Interviewer: What is the target?

Designer: A DUF4326 domain-containing protein from Mycobacteriaceae. The site is mostly helical, with contributions from loops and a strand.

Interviewer: The target sequence is: MPERIQRKRTKGWKTPMCSCGCGTPARYVGRPGKWGNPFQVIETTPGHWSVIDENDVDYTEPPGGWTNKQRAMWKATGLYHNELVQWSEKHMMLPELRGHDLVCWCPLDSPCHADVLLHHANWDDAHA

And the starting binder, a nanobody, is: EVQLVESGGGLVQAGGSLRLSCVASGISLHPRVVAWYRQPPGNERDWVATIQFERTEYADSVKGRFTVSRDNAKNTLYLQMNSLEPEDTATYYCWDFDDSIWGQGTLVTVSS

Modelled complex:
């Protein structure tokens, strides 16, 4: 079962081998790589979070930002999902992630674009 | 055309339970980030609960009493509300984070 793994900054931490037995490390899907989430959660003032993309377009809905970071993270994840399903080029590359554990910086108890990637990459055509 | 249609609202006594539904058309709710909001009379909309896949999050005021769920076969989002209080009186809306789409709302009135 492929899973999401949180990358750590602790000394000596290394990307684990993928649990599938493929003989390669789990796949990093954060920025600046092609699988990274361009919708960034940024603390724009203390205690307030915004969602801004790499072109400085602001998707923040509450005036002044969310006061709960996880709600901003939900928004960034939803935007990622919407873009992923619309971009045929990235959608056609999803098989490269199938069956592999994915690595990003997001805490495991928080929503993350890697959850979207795990879902879409591992959809079993036999269920179609 | 994308539509979200809430139903299941009504009058209920304090301590009671109610189940709200939000039926989507034109989009698939799974695997989108979808949420329930509520607007008490004379107030702004307040966030209630969010769901994507198996991950859920709840506002502190409803945690332990409300449960959000999804039936993918029916393309329907649910909100199970237990131990209702007069403060839960509001128009309840479903909302799609991905495209920022609101439903029309369903009124819940909790009487003491």
């Amino acid at each position: 079962m492929p899973e999401r793994i949180q990358r750590k900054r602790t000394k000596g931490w290394k990307t684990p081998m993928c649990s599938c037995g493929c003989g390669t490390p789990a796949r990093y899907v954060g920025r600046p790589g092609k699988w990274g989430n361009p919708f960034q959660v940024i603390e724009t003032t203390p205690g307030h979070w915004s969602v801004i993309d790499e072109n400085d377009v602001d998707y923040t809905e509450p005036p002044g930002g969310w006061t709960n970071k996880q709600r901003a993270m939900w928004k960034a994840t939803g935007l990622y999902h919407n873009e992923l399903v619309q971009w045929s080029e990235k959608h056609m590359m999803l098989p490269e992630l199938r069956g592999h554990d994915l690595v990003c910086w997001c805490p495991l108890d928080s929503p993350c674009h890697a959850d979207v990637l795990l879902h879409h990459a591992n959809w079993d055509d036999a269920h179609a | 055309e994308v539509q979200l249609v809430e139903s299941g609202g009504g009058l209920v006594q304090a301590g009671g339970s109610l189940r709200l539904s939000c039926v989507a058309s034109g989009i698939s709710l799974h695997p989108r980030v979808v949420a329930w909001y509520r607007q008490p009379p004379g107030n702004e909309r307040d966030w209630v609960a969010t769901i994507q896949f198996e991950r859920t999050e709840y506002a502190d005021s409803v945690k332990g009493r409300f449960t959000v769920s999804r039936d993918n076969a029916k393309n329907t989002l649910y909100l199970q509300m237990n131990s209702l209080e007069p403060e839960d009186t509001a128009t309840y809306y479903c909302w799609d984070f991905d495209d920022s789409i609101w439903g029309q709302g369903t009124l819940v009135t909790v009487s003491s």

How should I read the results?

Designer: Every structure and binding outcome here is a computed prediction, with no experimental measurement behind it. Numbering runs sequentially along each chain, without an antibody numbering scheme.

Interviewer: We begin with phenylalanine 97 to glutamine, in the binder's CDR3.

Designer: Phe97 rests against the target's Trp74 and Lys75, and its backbone hydrogen-bonds to Lys75. With glutamine the modelled interface deteriorates, and the binder has no reliable placement. A flexible polar chain probably cannot replace the ring's broad nonpolar surface.

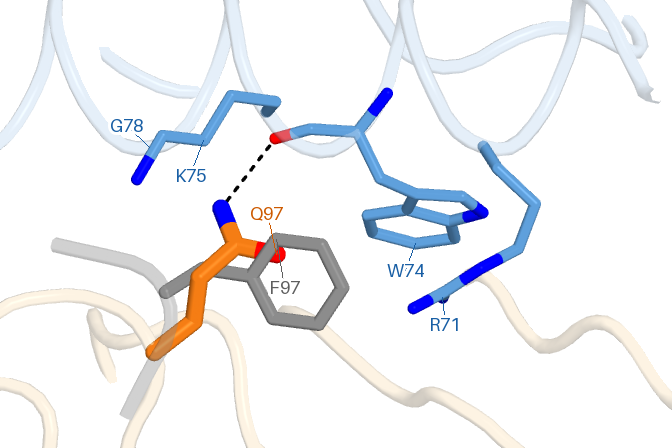
Phenylalanine 97 to glutamine near Trp74 and Lys75, with the old side chain gray, the new one orange and target residues blue. The close-ups each come from a single predicted structure, whose polar contacts are dashed; the description keeps to bonds found in a majority of the models.

Interviewer: What about serine 100 to tyrosine?

Designer: Ser100 hydrogen-bonds to the target's Glu61 and Lys75. The variant scores below the running best, its position uncertain. Tyrosine keeps a hydroxyl, but likely holds it too far out for those partners.

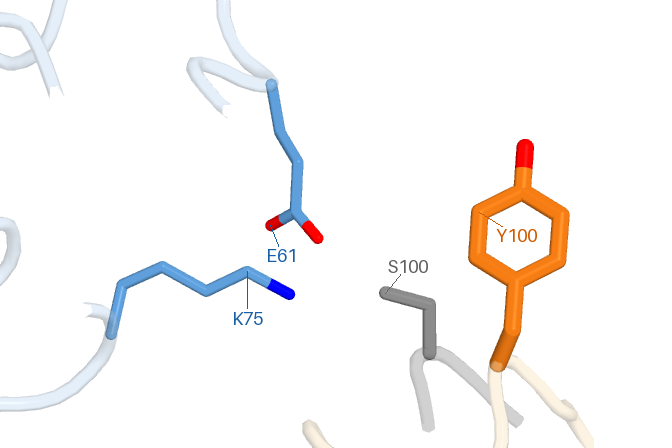
Serine 100 to tyrosine, overlaid on the earlier pose beside Glu61 and Lys75.

Interviewer: And arginine 32 to valine with arginine 55 to glycine?

Designer: Arg32 only grazes the target's His81 and Asn82. Arg55, in CDR2, lies against target Trp74, bonds to Leu108's backbone and forms a salt bridge with Asp115, despite the like-charged Arg4 nearby. The modelled interface deteriorates, leaving no dependable pose. Losing Arg55's contacts is a plausible cause, but the substitutions are not separated.

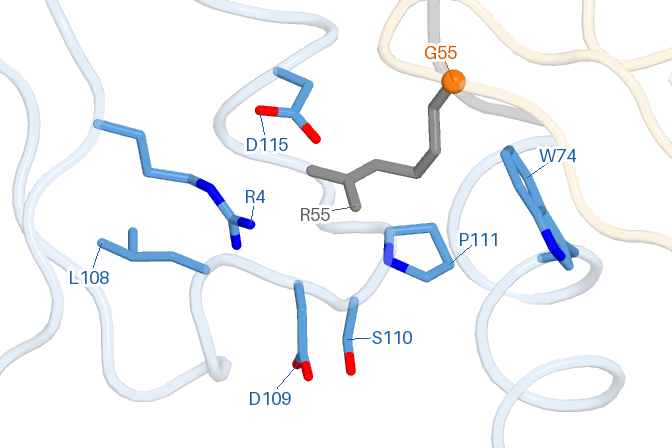
Arginine 55 to glycine, overlaid on the earlier pose near Trp74, Leu108 and Asp115.

Interviewer: Next is phenylalanine 97 to tryptophan with aspartate 99 to isoleucine.

Designer: Phe97 meets the target's Trp74 and Lys75, while Asp99 hydrogen-bonds to its Asn82. The pair scores below the running best and finds no settled placement. Isoleucine's side chain cannot hydrogen-bond, though this round alone cannot assign blame.

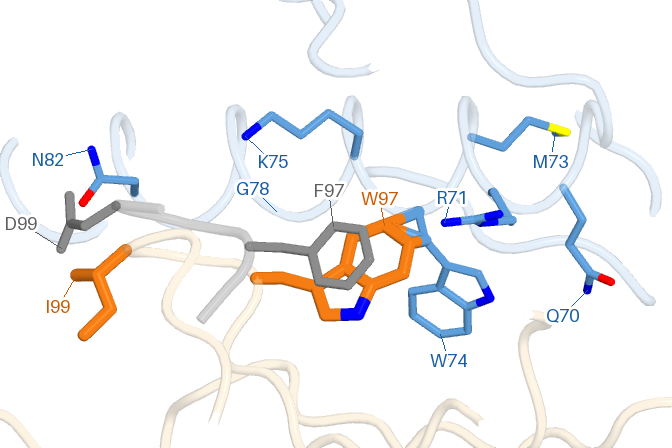
Phenylalanine 97 to tryptophan and aspartate 99 to isoleucine, with Trp74, Lys75 and Asn82.

Interviewer: What does phenylalanine 97 to tryptophan do alone?

Designer: It replaces the same ring beside target Trp74 and Lys75. The modelled interface improves, and this becomes the running best. Trp97 keeps those contacts and also reaches the target's Trp66 and Arg71, so the larger ring seems to fill available space. That points to Ile99 as the previous round's problem.

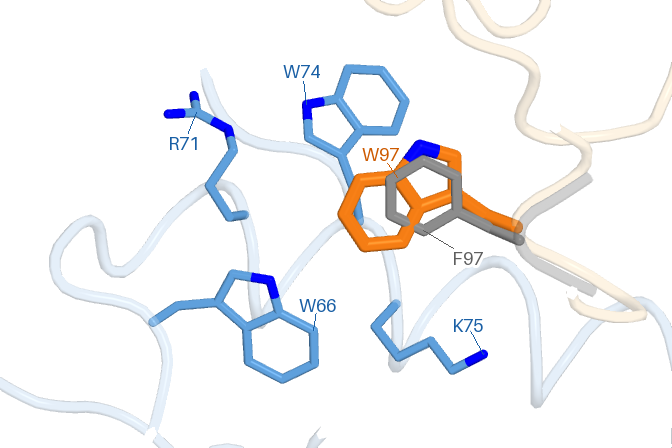
Phenylalanine 97 to tryptophan among Trp66, Arg71, Trp74 and Lys75.

Interviewer: On that design, how about arginine 55 to tryptophan with glutamate 57 to asparagine?

Designer: Arg55 now bonds to the target's backbone from Leu108 to Ser110, besides pairing with Asp115. Glu57 touches target Gln70, forms a salt bridge with Arg71 and hydrogen-bonds to Trp74. The modelled interface deteriorates sharply, with no trustworthy pose. Both charges disappear, presumably taking both salt bridges along.

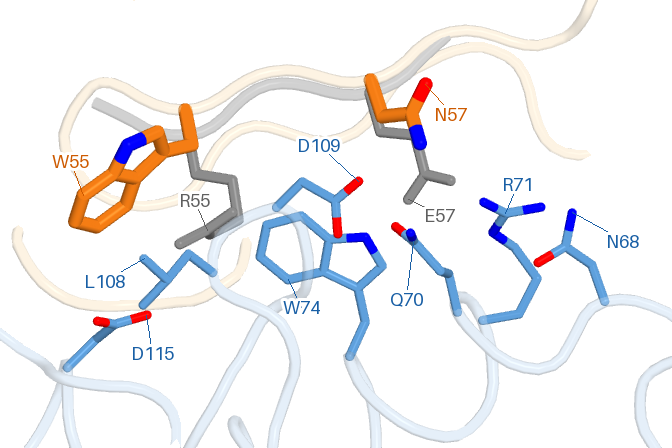
Arginine 55 to tryptophan and glutamate 57 to asparagine, overlaid on the earlier pose near Arg71, Trp74 and Asp115.

Interviewer: Then aspartate 99 to glycine with serine 100 to threonine?

Designer: These residues hydrogen-bond to the target, Asp99 to Asn82 and Ser100 to Glu61 and Lys75. The variant scores far below the running best and cannot be placed reliably. Glycine may loosen the loop, or threonine's extra methyl may crowd it.

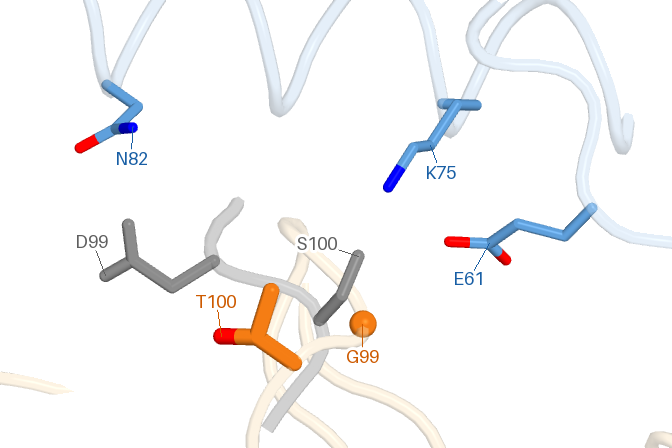
Aspartate 99 to glycine and serine 100 to threonine, overlaid on the earlier pose with Glu61, Lys75 and Asn82.

Interviewer: And arginine 55 to asparagine with glutamate 57 to valine?

Designer: Arg55 pairs with the target's Asp115, and Glu57 with its Arg71. The modelled interface deteriorates badly, and the binding position is unresolved. Two different neutral pairs have now fared similarly, suggesting that charge or reach matters at one or both positions.

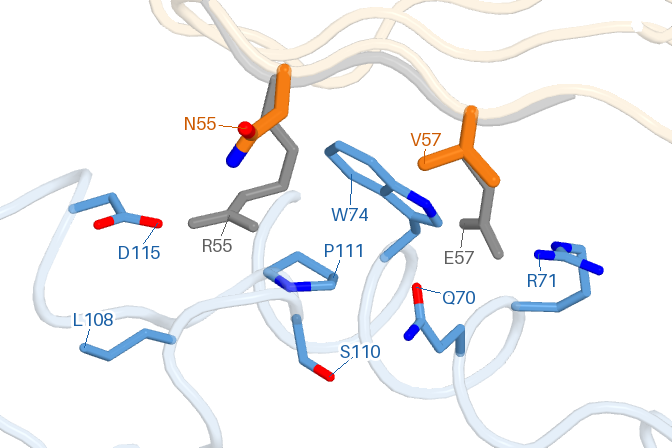
Arginine 55 to asparagine and glutamate 57 to valine, overlaid on the earlier pose near Arg71, Trp74 and Asp115.

Interviewer: What about proline 31 to phenylalanine with aspartate 98 to asparagine?

Designer: Pro31, in CDR1, touches the target's His81. Asp98 sits against target Gly78 and hydrogen-bonds to His81. The modelled interface improves greatly, giving a new running best. Phe31 contacts the target's His81, His119, His120 and Trp123, a ring-rich patch that should suit an aromatic. Asn98, whose amide can both donate and accept hydrogen bonds, bonds to Gly78's backbone and to Asn82. Elsewhere, binder Glu54 gains a hydrogen bond to His119, while binder Val33 loses touch with Thr77 and Gly78. Neither substitution can take sole credit.

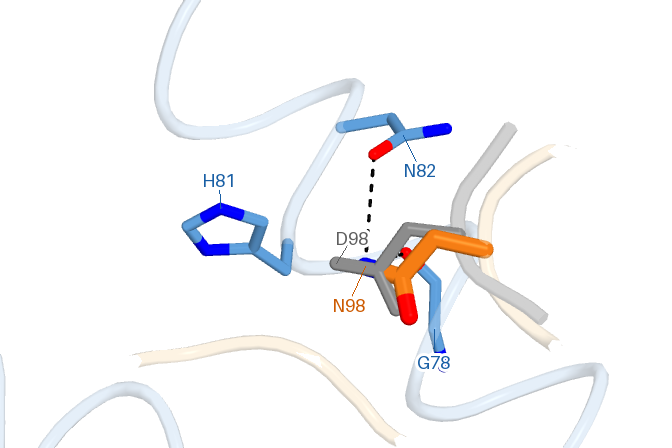
Aspartate 98 to asparagine beside Gly78, His81 and Asn82.

Interviewer: From there, phenylalanine 53 to leucine with glutamate 54 to aspartate?

Designer: Phe53 lies against the target's Asp115, Val116 and His119, and Glu54 bonds to that histidine. This scores below the running best. Leu53 loses Val116, and Asp54 scarcely reaches His119. Both side chains may simply be too short.

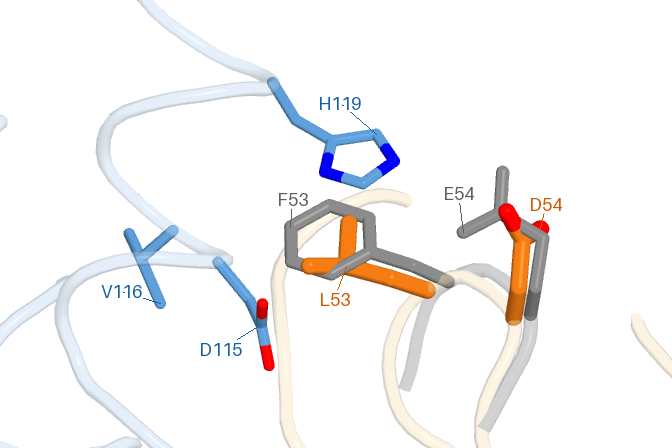
Phenylalanine 53 to leucine and glutamate 54 to aspartate, with Asp115, Val116 and His119.

Interviewer: How does serine 100 to leucine fare?

Designer: Ser100 still bonds to the target's Glu61 and Lys75. With leucine the modelled interface deteriorates severely, and no clear pose emerges. Taken with tyrosine, this suggests the spot needs a small polar group.

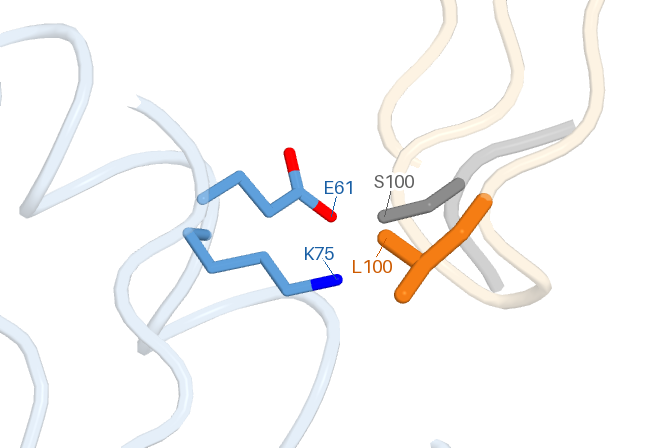
Serine 100 to leucine, overlaid on the earlier pose between Glu61 and Lys75.

Interviewer: And asparagine 98 to glutamate?

Designer: Asn98 bonds to the target's Gly78 backbone and Asn82. Glutamate scores far below the running best. It bonds to target His81 and Asn82's backbone, but drops the Gly78 bond. Binder Val33 regains Thr77, while binder Asp99 loses its bond to Asn82 and Glu57 its packing against Trp74. The longer, charged side chain may displace its neighbours, so new hydrogen bonds need not mean a net gain.

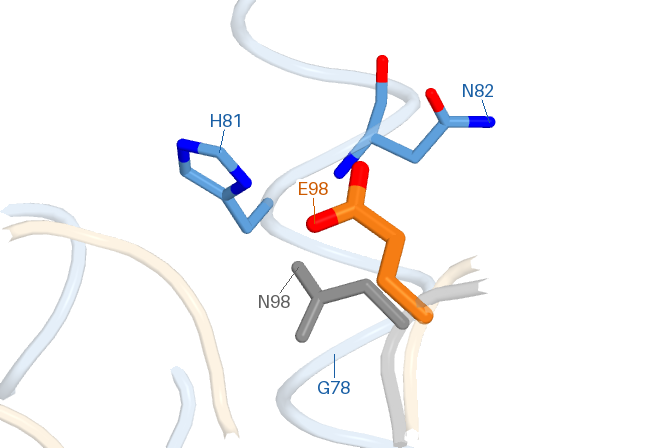
Asparagine 98 to glutamate beside Gly78, His81 and Asn82.

Interviewer: What of aspartate 99 to glutamine?

Designer: Asp99 hydrogen-bonds to the target's Asn82. The modelled interface deteriorates, with Gln99 hardly meeting that residue. Being polar is apparently not enough, and aspartate's length or charge may matter.

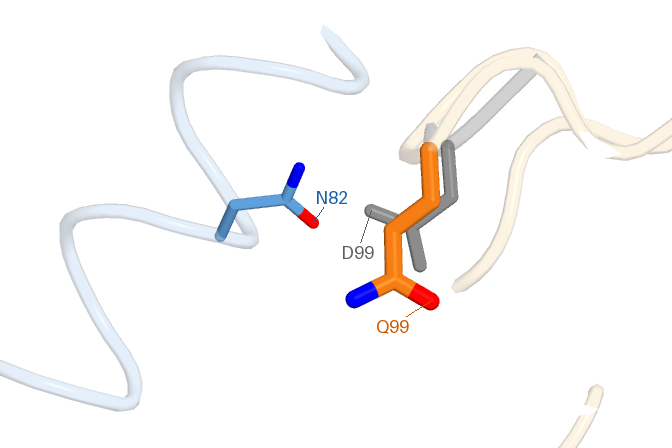
Aspartate 99 to glutamine next to Asn82.

Interviewer: And phenylalanine 31 to isoleucine with aspartate 99 to glutamate?

Designer: Phe31 occupies the target's histidine and tryptophan patch, and Asp99 bonds to its Asn82. Together the substitutions score far below the running best, without a credible placement. Losing the ring or lengthening the acid could each be responsible.

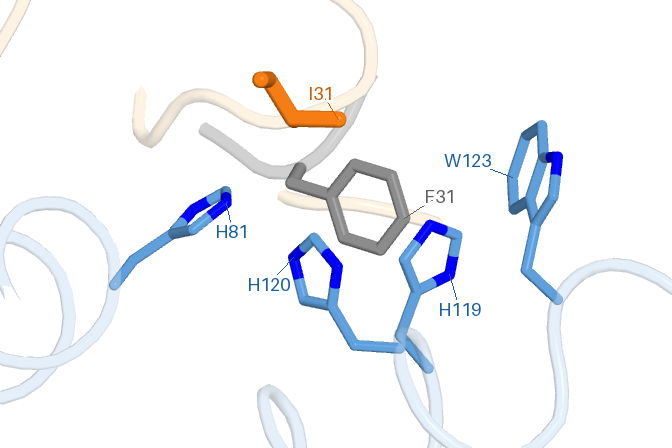
Phenylalanine 31 to isoleucine among His81, His119, His120 and Trp123.

Interviewer: How about valine 33 to phenylalanine?

Designer: Val33 sits against the target's Trp74. The modelled interface deteriorates steeply, and the binder's position becomes uncertain. There is probably too little room for a ring against this helix.

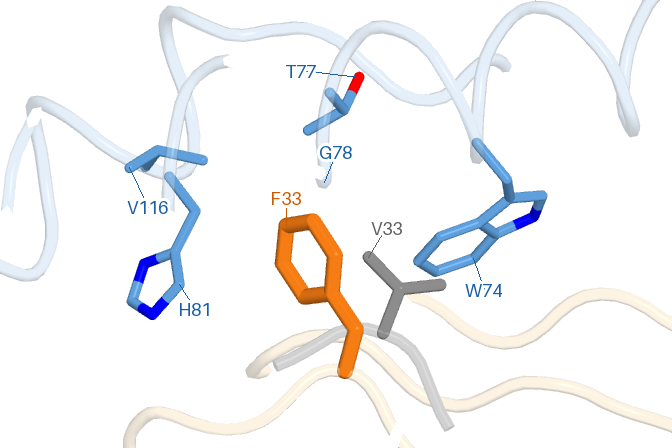
Valine 33 to phenylalanine near Trp74, Thr77 and Gly78.

Interviewer: And glutamate 54 to tyrosine?

Designer: Glu54 hydrogen-bonds to the target's His119. The variant scores below the running best. Tyr54 only brushes His119, and binder Arg55 loses contact with target Pro111. Like aspartate, tyrosine seems unable to reproduce glutamate's bonding geometry.

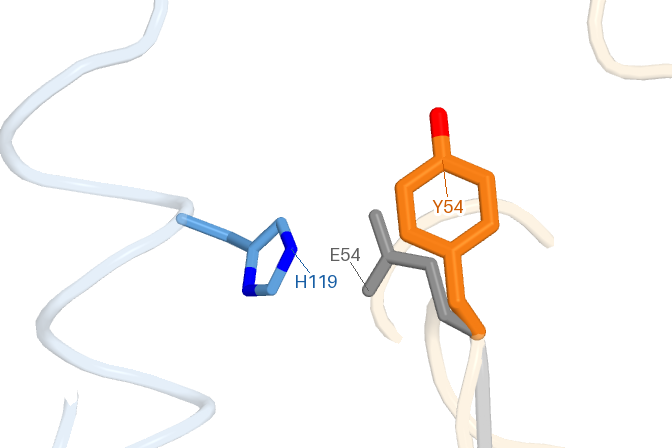
Glutamate 54 to tyrosine beside His119.

Interviewer: Which design comes out best overall?

Designer: The one carrying phenylalanine 97 to tryptophan, proline 31 to phenylalanine and aspartate 98 to asparagine. It scores far above the start, though its predicted interface is only moderately confident.

Its sequence is: EVQLVESGGGLVQAGGSLRLSCVASGISLHFRVVAWYRQPPGNERDWVATIQFERTEYADSVKGRFTVSRDNAKNTLYLQMNSLEPEDTATYYCWDWNDSIWGQGTLVTVSS

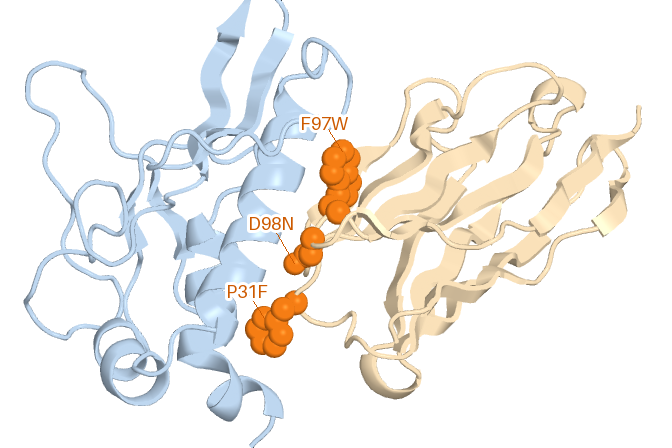
The final complex, with the target pale blue, the binder pale orange and side chains that differ from the start as orange spheres.

Interviewer: So what does this target want from a binder?

Designer: The predictions favor aromatics where there is room. Binder Trp97 spans the target's Trp66, Arg71, Trp74 and Lys75, Phe31 meets the histidines and Trp123, and Phe53 covers Val116.

They also favor short polar side chains in CDR3: Asn98 and Asp99 facing the target's Gly78 and Asn82, and Ser100 facing Glu61 and Lys75. In CDR2, they favor keeping Glu54 for target His119, Arg55 for Asp115 and the nearby loop backbone, and Glu57 for Gln70 and Trp74. The evidence for binder positions 31, 53, 55 and 57 comes only from paired substitutions.

The things to avoid, by these predictions, are bulk at binder positions 33 and 100, longer side chains at 98 and 99, loss of the ring at 97, and stripping the charges from 55 and 57 together.